# A minibinder against a viral Nudix hydrolase domain

The starting design is a 78-residue minibinder that lays a strand and a helix against its target, a Nudix hydrolase domain-containing protein from a viral metagenome. All structures and binding outcomes here are computed estimates, and none has been measured.

Target sequence: MKEYVVGFAFDHSCKAVLLISKSKPEWQKGHLNGIGGKIEKGELPIQAMVREFKEETGIETDHSDWIYYCLMTAEEEEICYYYMIGGAHEAYSITDEVVEWFEVDDLPPNLNWLIPLALENDFQRSKGINLFVKATYTRKGKDETAK

Starting design: DDDDDDDMEFKMKQTMKSKKDKDGGNIKELTMKITIEYKDNKFDFKFDMTFDGENVDSSSVDSIAKIVIYGLIDYLKQ

Folding the sequences together gives this model.
Amino acid sequence: MKEYVVGFAFDHSCKAVLLISKSKPEWQKGHLNGIGGKIEKGELPIQAMVREFKEETGIETDHSDWIYYCLMTAEEEEICYYYMIGGAHEAYSITDEVVEWFEVDDLPPNLNWLIPLALENDFQRSKGINLFVKATYTRKGKDETAK
Amino acid sequence: DDDDDDDMEFKMKQTMKSKKDKDGGNIKELTMKITIEYKDNKFDFKFDMTFDGENVDSSSVDSIAKIVIYGLIDYLKQ
């Protein structure tokens, strides 16, 4: 089982979200994702989230800055999803992997549920409700390759 | 174009099952199962949602369901 974290950092107004763009290799979709990476041995998911965020942005965050809101499980991997509001307003790229702010209303299809789900989670929390989503999926088809 | 059969194979079935607290007023858990068939692929999604708090109602469930459903539709139709 491979274990990962992915975090979505929003500005204070929740109109922009910080995404990582892997322009190299472009074949890796030219697509955007939250900031994250592999959870290291002996590391808690929240520790990995804070570490990965600092590695890509140079910004120190606290565990309490991040809200754990979704676990996605497939056959060979798990991804812990976090969001944070307001803690990254000065972020910009410090590595070869480009980090940029993107408008929440103009997102690629792979993020059309995870980012709105984070915002819905924040709305529920403002009402005193802690929402958590565990997503499990399988894919079966004749075009299944590269497993 | 004669390839509309692939679009007509976009089929979605969803079921929802909720579990309320003993007072019957607050939704505590929701399970959504979504099966999507598209272009010779079958995707089985299961979303297990937990709500820890008071005053969880059907409007909250509807909002989350719409997010999941529209997001999956957009992703698969790209």

The binder's third strand pairs with a target strand. Its even-numbered residues, Lys42 to Asp52, make backbone hydrogen bonds with the target from Lys140 back to Asn130. Between them, binder Phe43, Phe45, Phe47, Met49 and Phe51 rest their side chains on the target. The binder's helix lies across target Trp113, Pro116, Leu117 and Glu120.

Each design mutates the parent, meaning the best design so far. Its mutations are carried forward only if predicted binding improves.

## The paired strand and the N-terminal loop

The first design is F43I/G71D. Binder Phe43 leans on target Arg139, while Gly71, in the helix, only grazes target Asn112 and Trp113. When binding is computed, the pair hurts it. Ile43 contacts target Tyr137 and Arg139, and Asp71 presses against Asn112 and Trp113, but the hydrogen bonds from binder Asn41 to Arg139 and from binder Asp74 to Asn112 disappear. Either the missing ring or a charge crowded against tryptophan could be responsible.

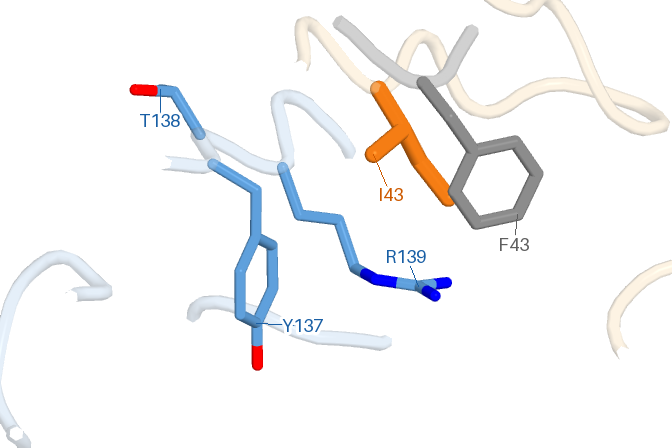
F43I beside target Tyr137, Thr138 and Arg139, with the old side chain in gray, the new one in orange and the target's residues in blue. Here and below, any dashes link polar atoms that lie close in one sampled model; the discussion ignores those that don't recur across predictions.

M8I changes a binder loop residue that has no lasting contact with the target. Predicted binding by this variant resembles that of the parent. Ile8 also stays clear of the target, which probably explains the indifference, although binder Ile64 picks up a contact with target Leu117.

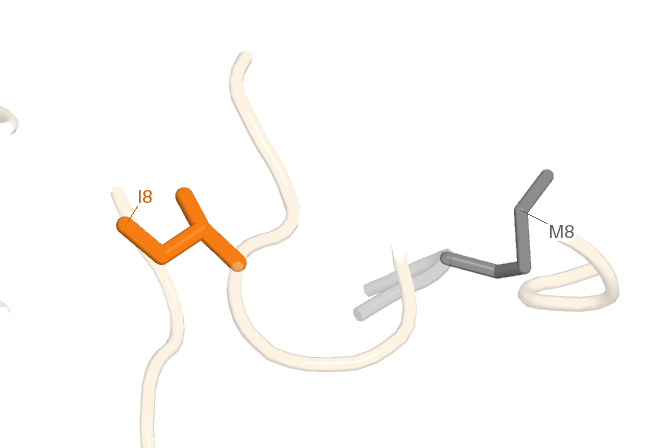
M8I, with the old binder laid onto the new pose and no target residue near enough to draw.

F47D/D48E alters the middle of the strand, where binder Phe47 sits against target Trp113 and Ala135, and Asp48 pairs with the backbone of target Lys134. If these mutations were made, binding would be expected to suffer severely. The variant cannot be placed reliably on the target, so its contacts are unknown. A carboxylate in place of a ring on a hydrophobic patch is a plausible cause, though this design does not separate the two mutations.

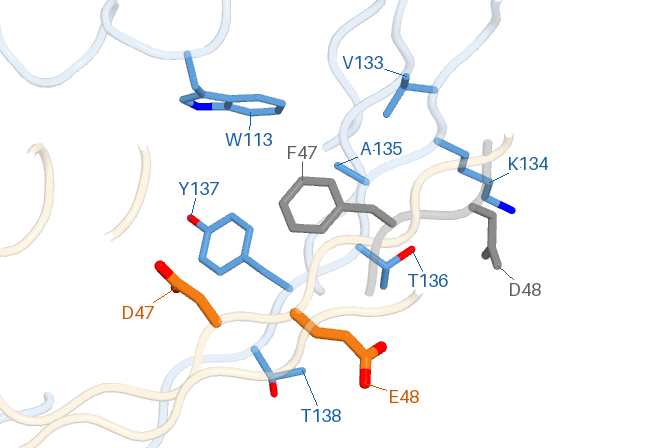
F47D/D48E laid onto the earlier design's pose, with target Trp113 and Val133 through Thr138.

## The helix and the strand's backbone ladder

I64V removes one carbon from a binder helix residue that touches target Glu120 and Leu131. In silico, it should raise affinity greatly, and this design becomes the parent. Val64 keeps both partners. Binder Asp57 gains a salt bridge to target Lys127, and the Gly71 backbone bonds to target Asn112. Meanwhile, binder Asn41 and Asp74 lose their hydrogen bonds, and Val56 leaves target Ile129. The smaller side chain may let the helix settle more comfortably.

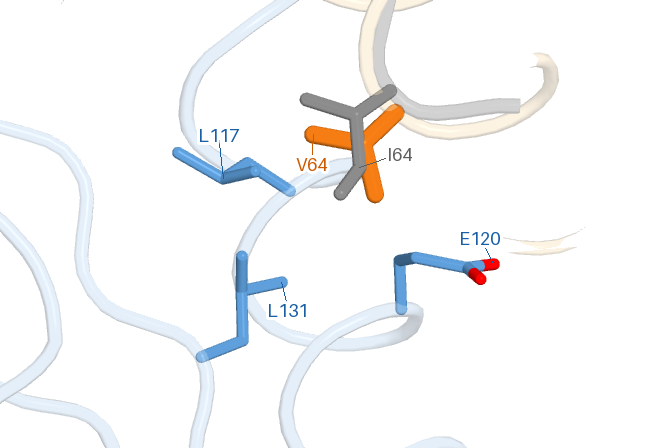
I64V among target Leu117, Glu120 and Leu131.

In K42G/S60D, the binder residues replaced are Lys42, which pairs with the backbone of target Lys140, and Ser60, which hydrogen-bonds to target Gln124 and Lys127. As far as predicted binding goes, the combination is strongly detrimental. Gly42 keeps the backbone bond, and Asp60 holds Gln124 while forming a salt bridge with Lys127. However, the new bonds from binder Asp57 and Gly71 vanish, and Tyr75 leaves target Pro109. Flexible glycine may loosen the strand, but this design alone cannot assign the blame.

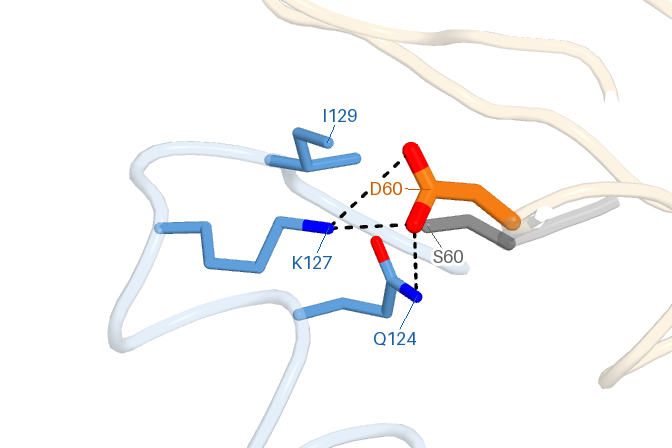
S60D near target Gln124, Lys127 and Ile129.

K46D reverses the charge of a binder residue whose backbone pairs with target Thr136. Evaluated computationally, it hurts binding. The pairing survives, but binder Asp57, Val64 and Gly71 lose their respective contacts with target Lys127, Glu120 and Asn112. Aspartate forms strands poorly, and here it falls between binder Asp44 and Asp48, so repulsion may also unsettle the strand.

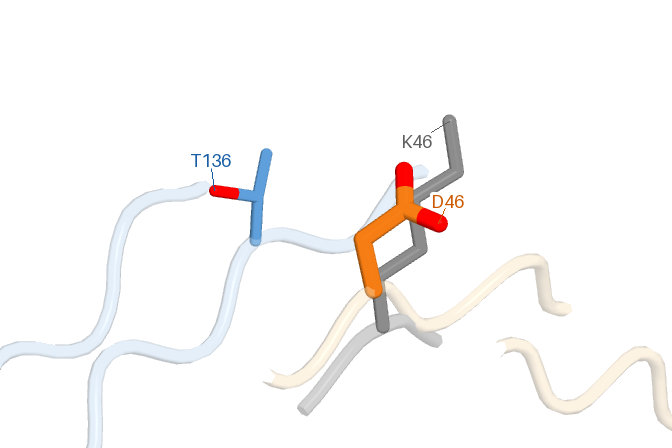
K46D opposite target Thr136.

S60D now appears alone, replacing the binder serine that bonds to target Gln124 and Lys127. The variant's modelled binding is much like the parent's. Asp60 keeps the bond to Gln124 and makes a salt bridge with Lys127, but it also lies near the negative charge of target Glu120. Attraction and repulsion may cancel. By inference, the damage in K42G/S60D depends on the glycine.

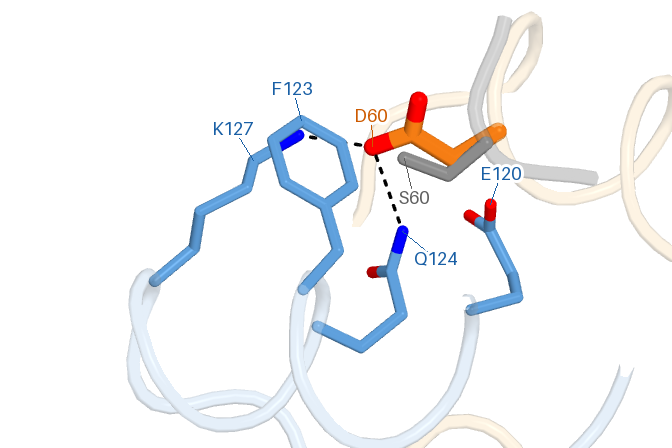
S60D with target Glu120, Phe123, Gln124 and Lys127.

D52A trims the binder residue at the strand's end, whose backbone pairs with target Asn130. If it were made, binding is predicted to be essentially untouched. Ala52 makes the same backbone bond and the other contacts hold, suggesting that the carboxylate contributes little.

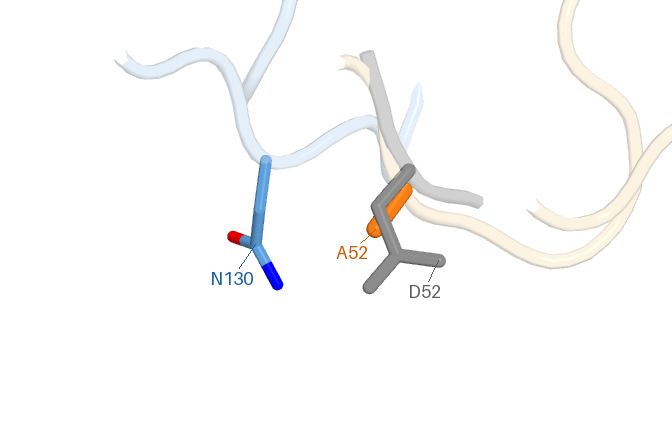
D52A opposite target Asn130.

D44E/I67L changes both strand and helix. Binder Asp44 pairs with the backbone of target Thr138, and Ile67 touches target Trp113, Pro116, Leu117 and Glu120. In silico, the pair should raise affinity, and both mutations join I64V in the parent.

Glu44 keeps the backbone bond and forms a salt bridge with target Lys140, as does binder Glu37. Leu67 confines itself to Pro116 and Leu117, while binder Leu72 meets Trp113 and Val56 returns to target Ile129. Binder Asp57, Ser60 and Gly71 give up their bonds to target Lys127, Gln124 and Asn112. Glutamate's longer reach, leucine's different shape or both may account for the gain.

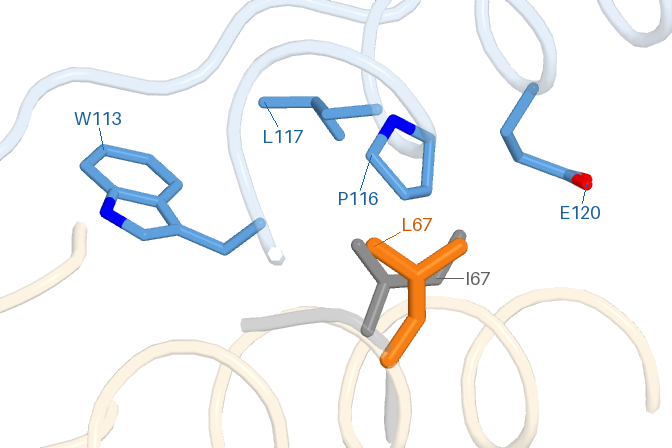
I67L against target Trp113, Pro116, Leu117 and Glu120.

## Along the strand from target Lys140 to Lys134

K42G/D74A shortens binder Lys42, backbone partner of target Lys140, and Asp74, which in this parent hydrogen-bonds to target Asn112. For predicted binding, the pair is highly detrimental. Gly42 loses the pairing and merely brushes target Arg139, and Ala74 scarcely reaches Asn112. Binder Glu37 loses its salt bridge, Phe43 leaves target Tyr137, and Tyr75 leaves target Pro109. A loosened strand would fit both designs containing Gly42, though the missing Asp74 bond may contribute.

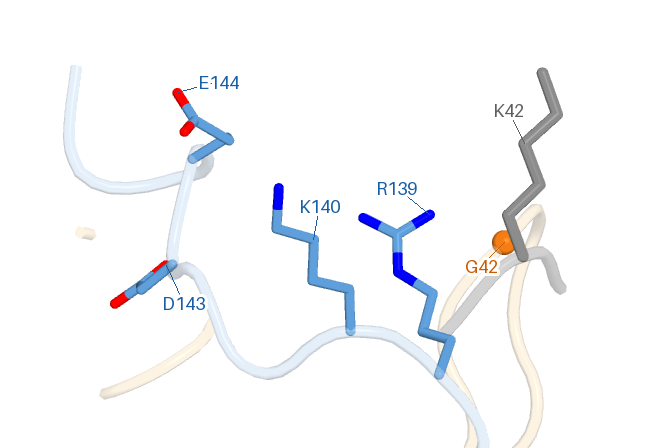
K42G near target Arg139, Lys140, Asp143 and Glu144.

F45L/K46D changes binder Phe45, which lies against target Met72 and Tyr137, along with Lys46, backbone partner of target Thr136. The calculation indicates that this hurts binding badly. Leu45 retains Tyr137 but no longer reaches Met72, Asp46 stays paired, and binder Glu37 loses its salt bridge. K46D is already unfavorable in an earlier parent, so the cost of the smaller side chain at position 45 remains uncertain.

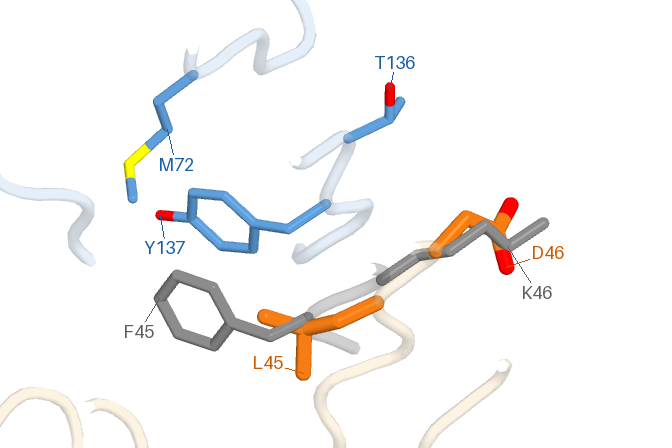
F45L/K46D with target Met72, Thr136 and Tyr137.

D48E/S60D replaces binder Asp48, paired with the backbone of target Lys134, and Ser60, now only in glancing contact with target Gln124 and Lys127. Computed binding resembles that of the parent. Glu48 stays paired, and Asp60 again bonds to Gln124 and Lys127 while sitting near the like charge of target Glu120. Binder Asp57 regains its salt bridge, to no evident net benefit. The tolerance of Glu48 here points to F47D as the likely problem in F47D/D48E.

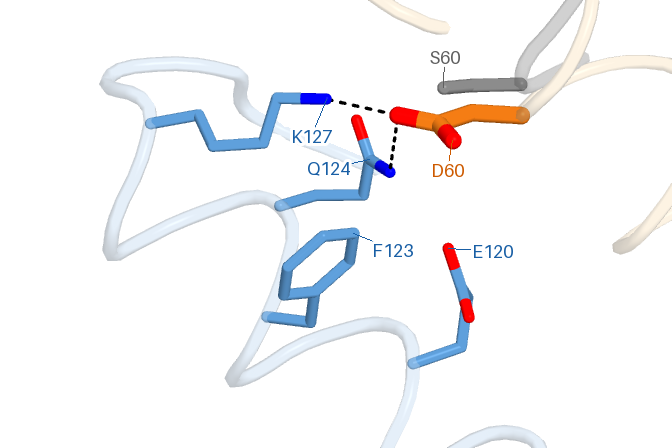
S60D beside target Glu120, Phe123, Gln124 and Lys127.

F43I by itself replaces the binder ring that now spans target Tyr137 and Arg139. If it were made, binding would be expected to fall sharply. Ile43 touches only Tyr137, binder Glu37 and Glu44 lose their salt bridges to target Lys140, and binder Leu72 leaves target Trp113. Isoleucine does reach Arg139 in F43I/G71D, so the advantage of phenylalanine probably lies in its broad, flat face more than in reach alone.

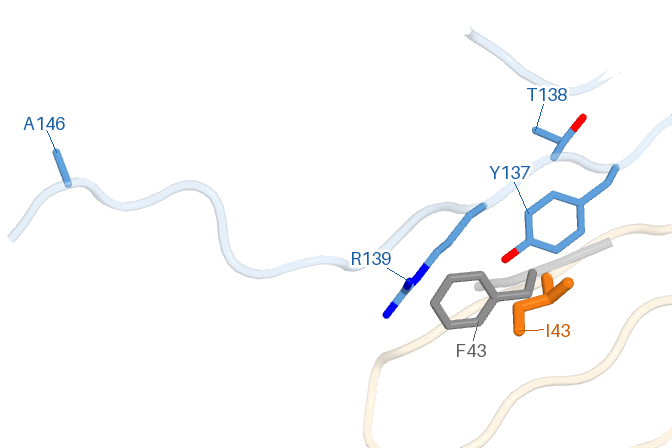
F43I with target Tyr137, Thr138, Arg139 and Ala146.

## The two ends of the strand

T50V swaps a hydroxyl for a methyl group on the binder residue paired with the backbone of target Phe132. In silico, it should lower affinity substantially. Val50 keeps the pairing, yet distant contacts shift: binder Glu37, Phe43 and Leu72 lose target Lys140, Tyr137 and Trp113, respectively. The local contacts do not explain so large an effect.

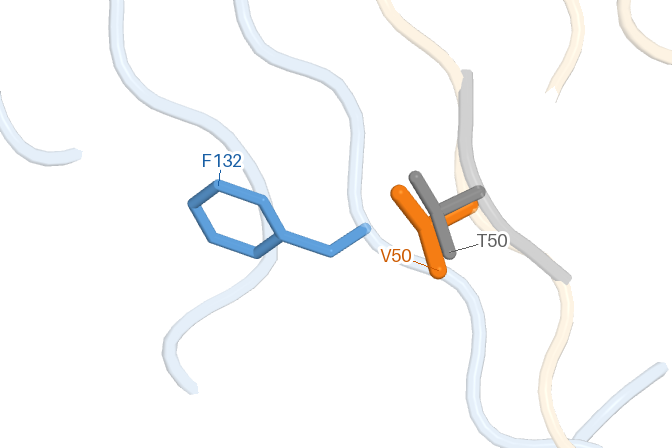
T50V opposite target Phe132.

D52V puts a branched side chain on the binder's backbone partner for target Asn130. As far as modelled binding goes, it is detrimental. The pairing persists and binder Leu67 gains target Glu120, but Asp74 loses its bond to target Asn112. Since alanine is tolerated here in an earlier parent, valine's bulk or branching is a likelier cause than the lost charge.

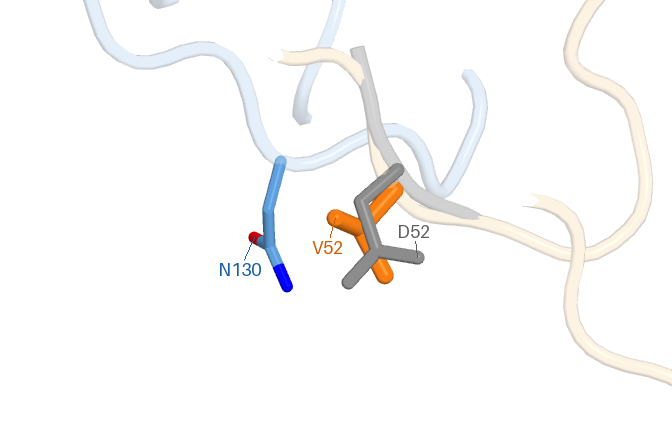
D52V opposite target Asn130.

N41T lies in the binder loop just before the strand, where Asn41 makes only faint contact with target Lys140. Evaluation predicts that it hurts binding. Thr41 settles against target Arg139, while binder Glu37 loses its salt bridge and Leu72 leaves target Trp113. The new contact may come at the price of a less favorable loop shape.

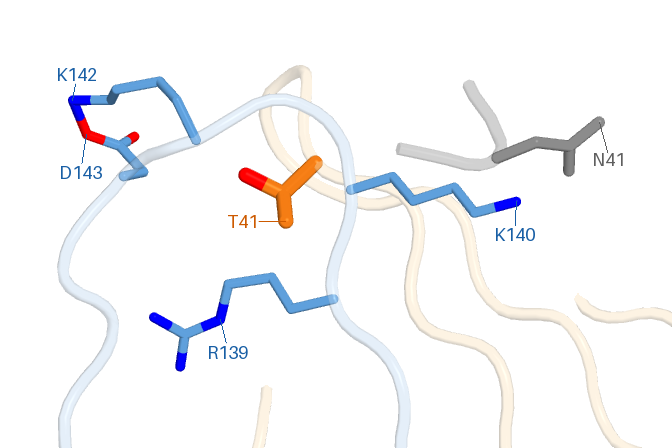
N41T, with the old binder laid onto the new pose, near target Arg139, Lys140, Lys142 and Asp143.

## Around target Tyr137

F45I/K46F replaces the binder ring lying on target Met72 and Tyr137, and the lysine paired with target Thr136. Predicted binding trails far behind the parent's. Ile45 touches only Tyr137, and Phe46 keeps the backbone bond without adding a side-chain contact. The salt bridges to target Lys140 are lost. Leucine and isoleucine at position 45 both miss Met72, suggesting that the ring's length matters, although neither is tested without a mutation at position 46.

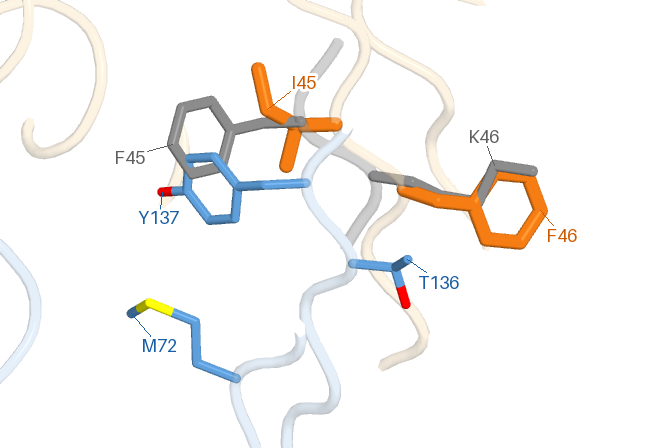
F45I/K46F with target Met72, Thr136 and Tyr137.

Y38F/F43M alters binder Tyr38, which skims target Tyr137 from the second strand, and Phe43, which rests on target Tyr137 and Arg139. If both were made, binding is predicted to be severely compromised. Phe38 has no stable target contact, Met43 holds only Tyr137, and binder Glu37 loses its salt bridge. The resemblance to F43I suggests that flexible methionine cannot stand in for the ring, but Y38F may share the responsibility.

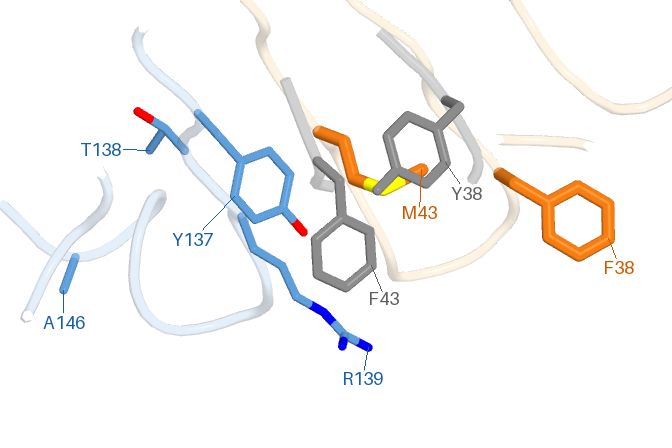
Y38F/F43M near target Tyr137, Thr138, Arg139 and Ala146.

## The whole interface

The best design overall is D44E/I64V/I67L, predicted to bind far better than the starting design, with a confidently modelled interface.

Final design: DDDDDDDMEFKMKQTMKSKKDKDGGNIKELTMKITIEYKDNKFEFKFDMTFDGENVDSSSVDSVAKLVIYGLIDYLKQ

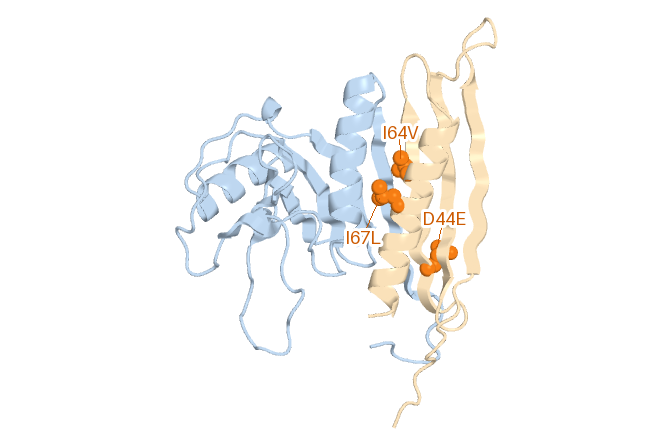
The final complex, with the target in pale blue, the binder in pale orange and the side chains changed by D44E/I64V/I67L as orange spheres.

The predictions favor a binder strand that stays paired from position 42 to 52 and presents large hydrophobic side chains. Aromatic rings appear to suit position 43 against target Tyr137 and Arg139, position 45 against target Met72 and Tyr137, and position 47 against target Trp113 and Ala135. The evidence is most direct for Phe43. Binder Met49 and Phe51 continue this surface, though neither is varied.

On the helix, the predictions favor a compact valine at position 64, facing target Glu120 and Leu131. Leucine at 67, against target Pro116 and Leu117, is favored together with glutamate at 44, which reaches target Lys140. Aspartate at 60 brings no predicted gain despite its salt bridge.

The predictions argue against glycine at 42, aspartate at 46 or 47, threonine at 41, and valine at 50 or 52, with the cases of Gly42 and Asp47 inferred from paired mutations. Several of these variants keep their backbone bond to the target and still lose predicted affinity, so a side chain can matter even where only the backbone makes contact.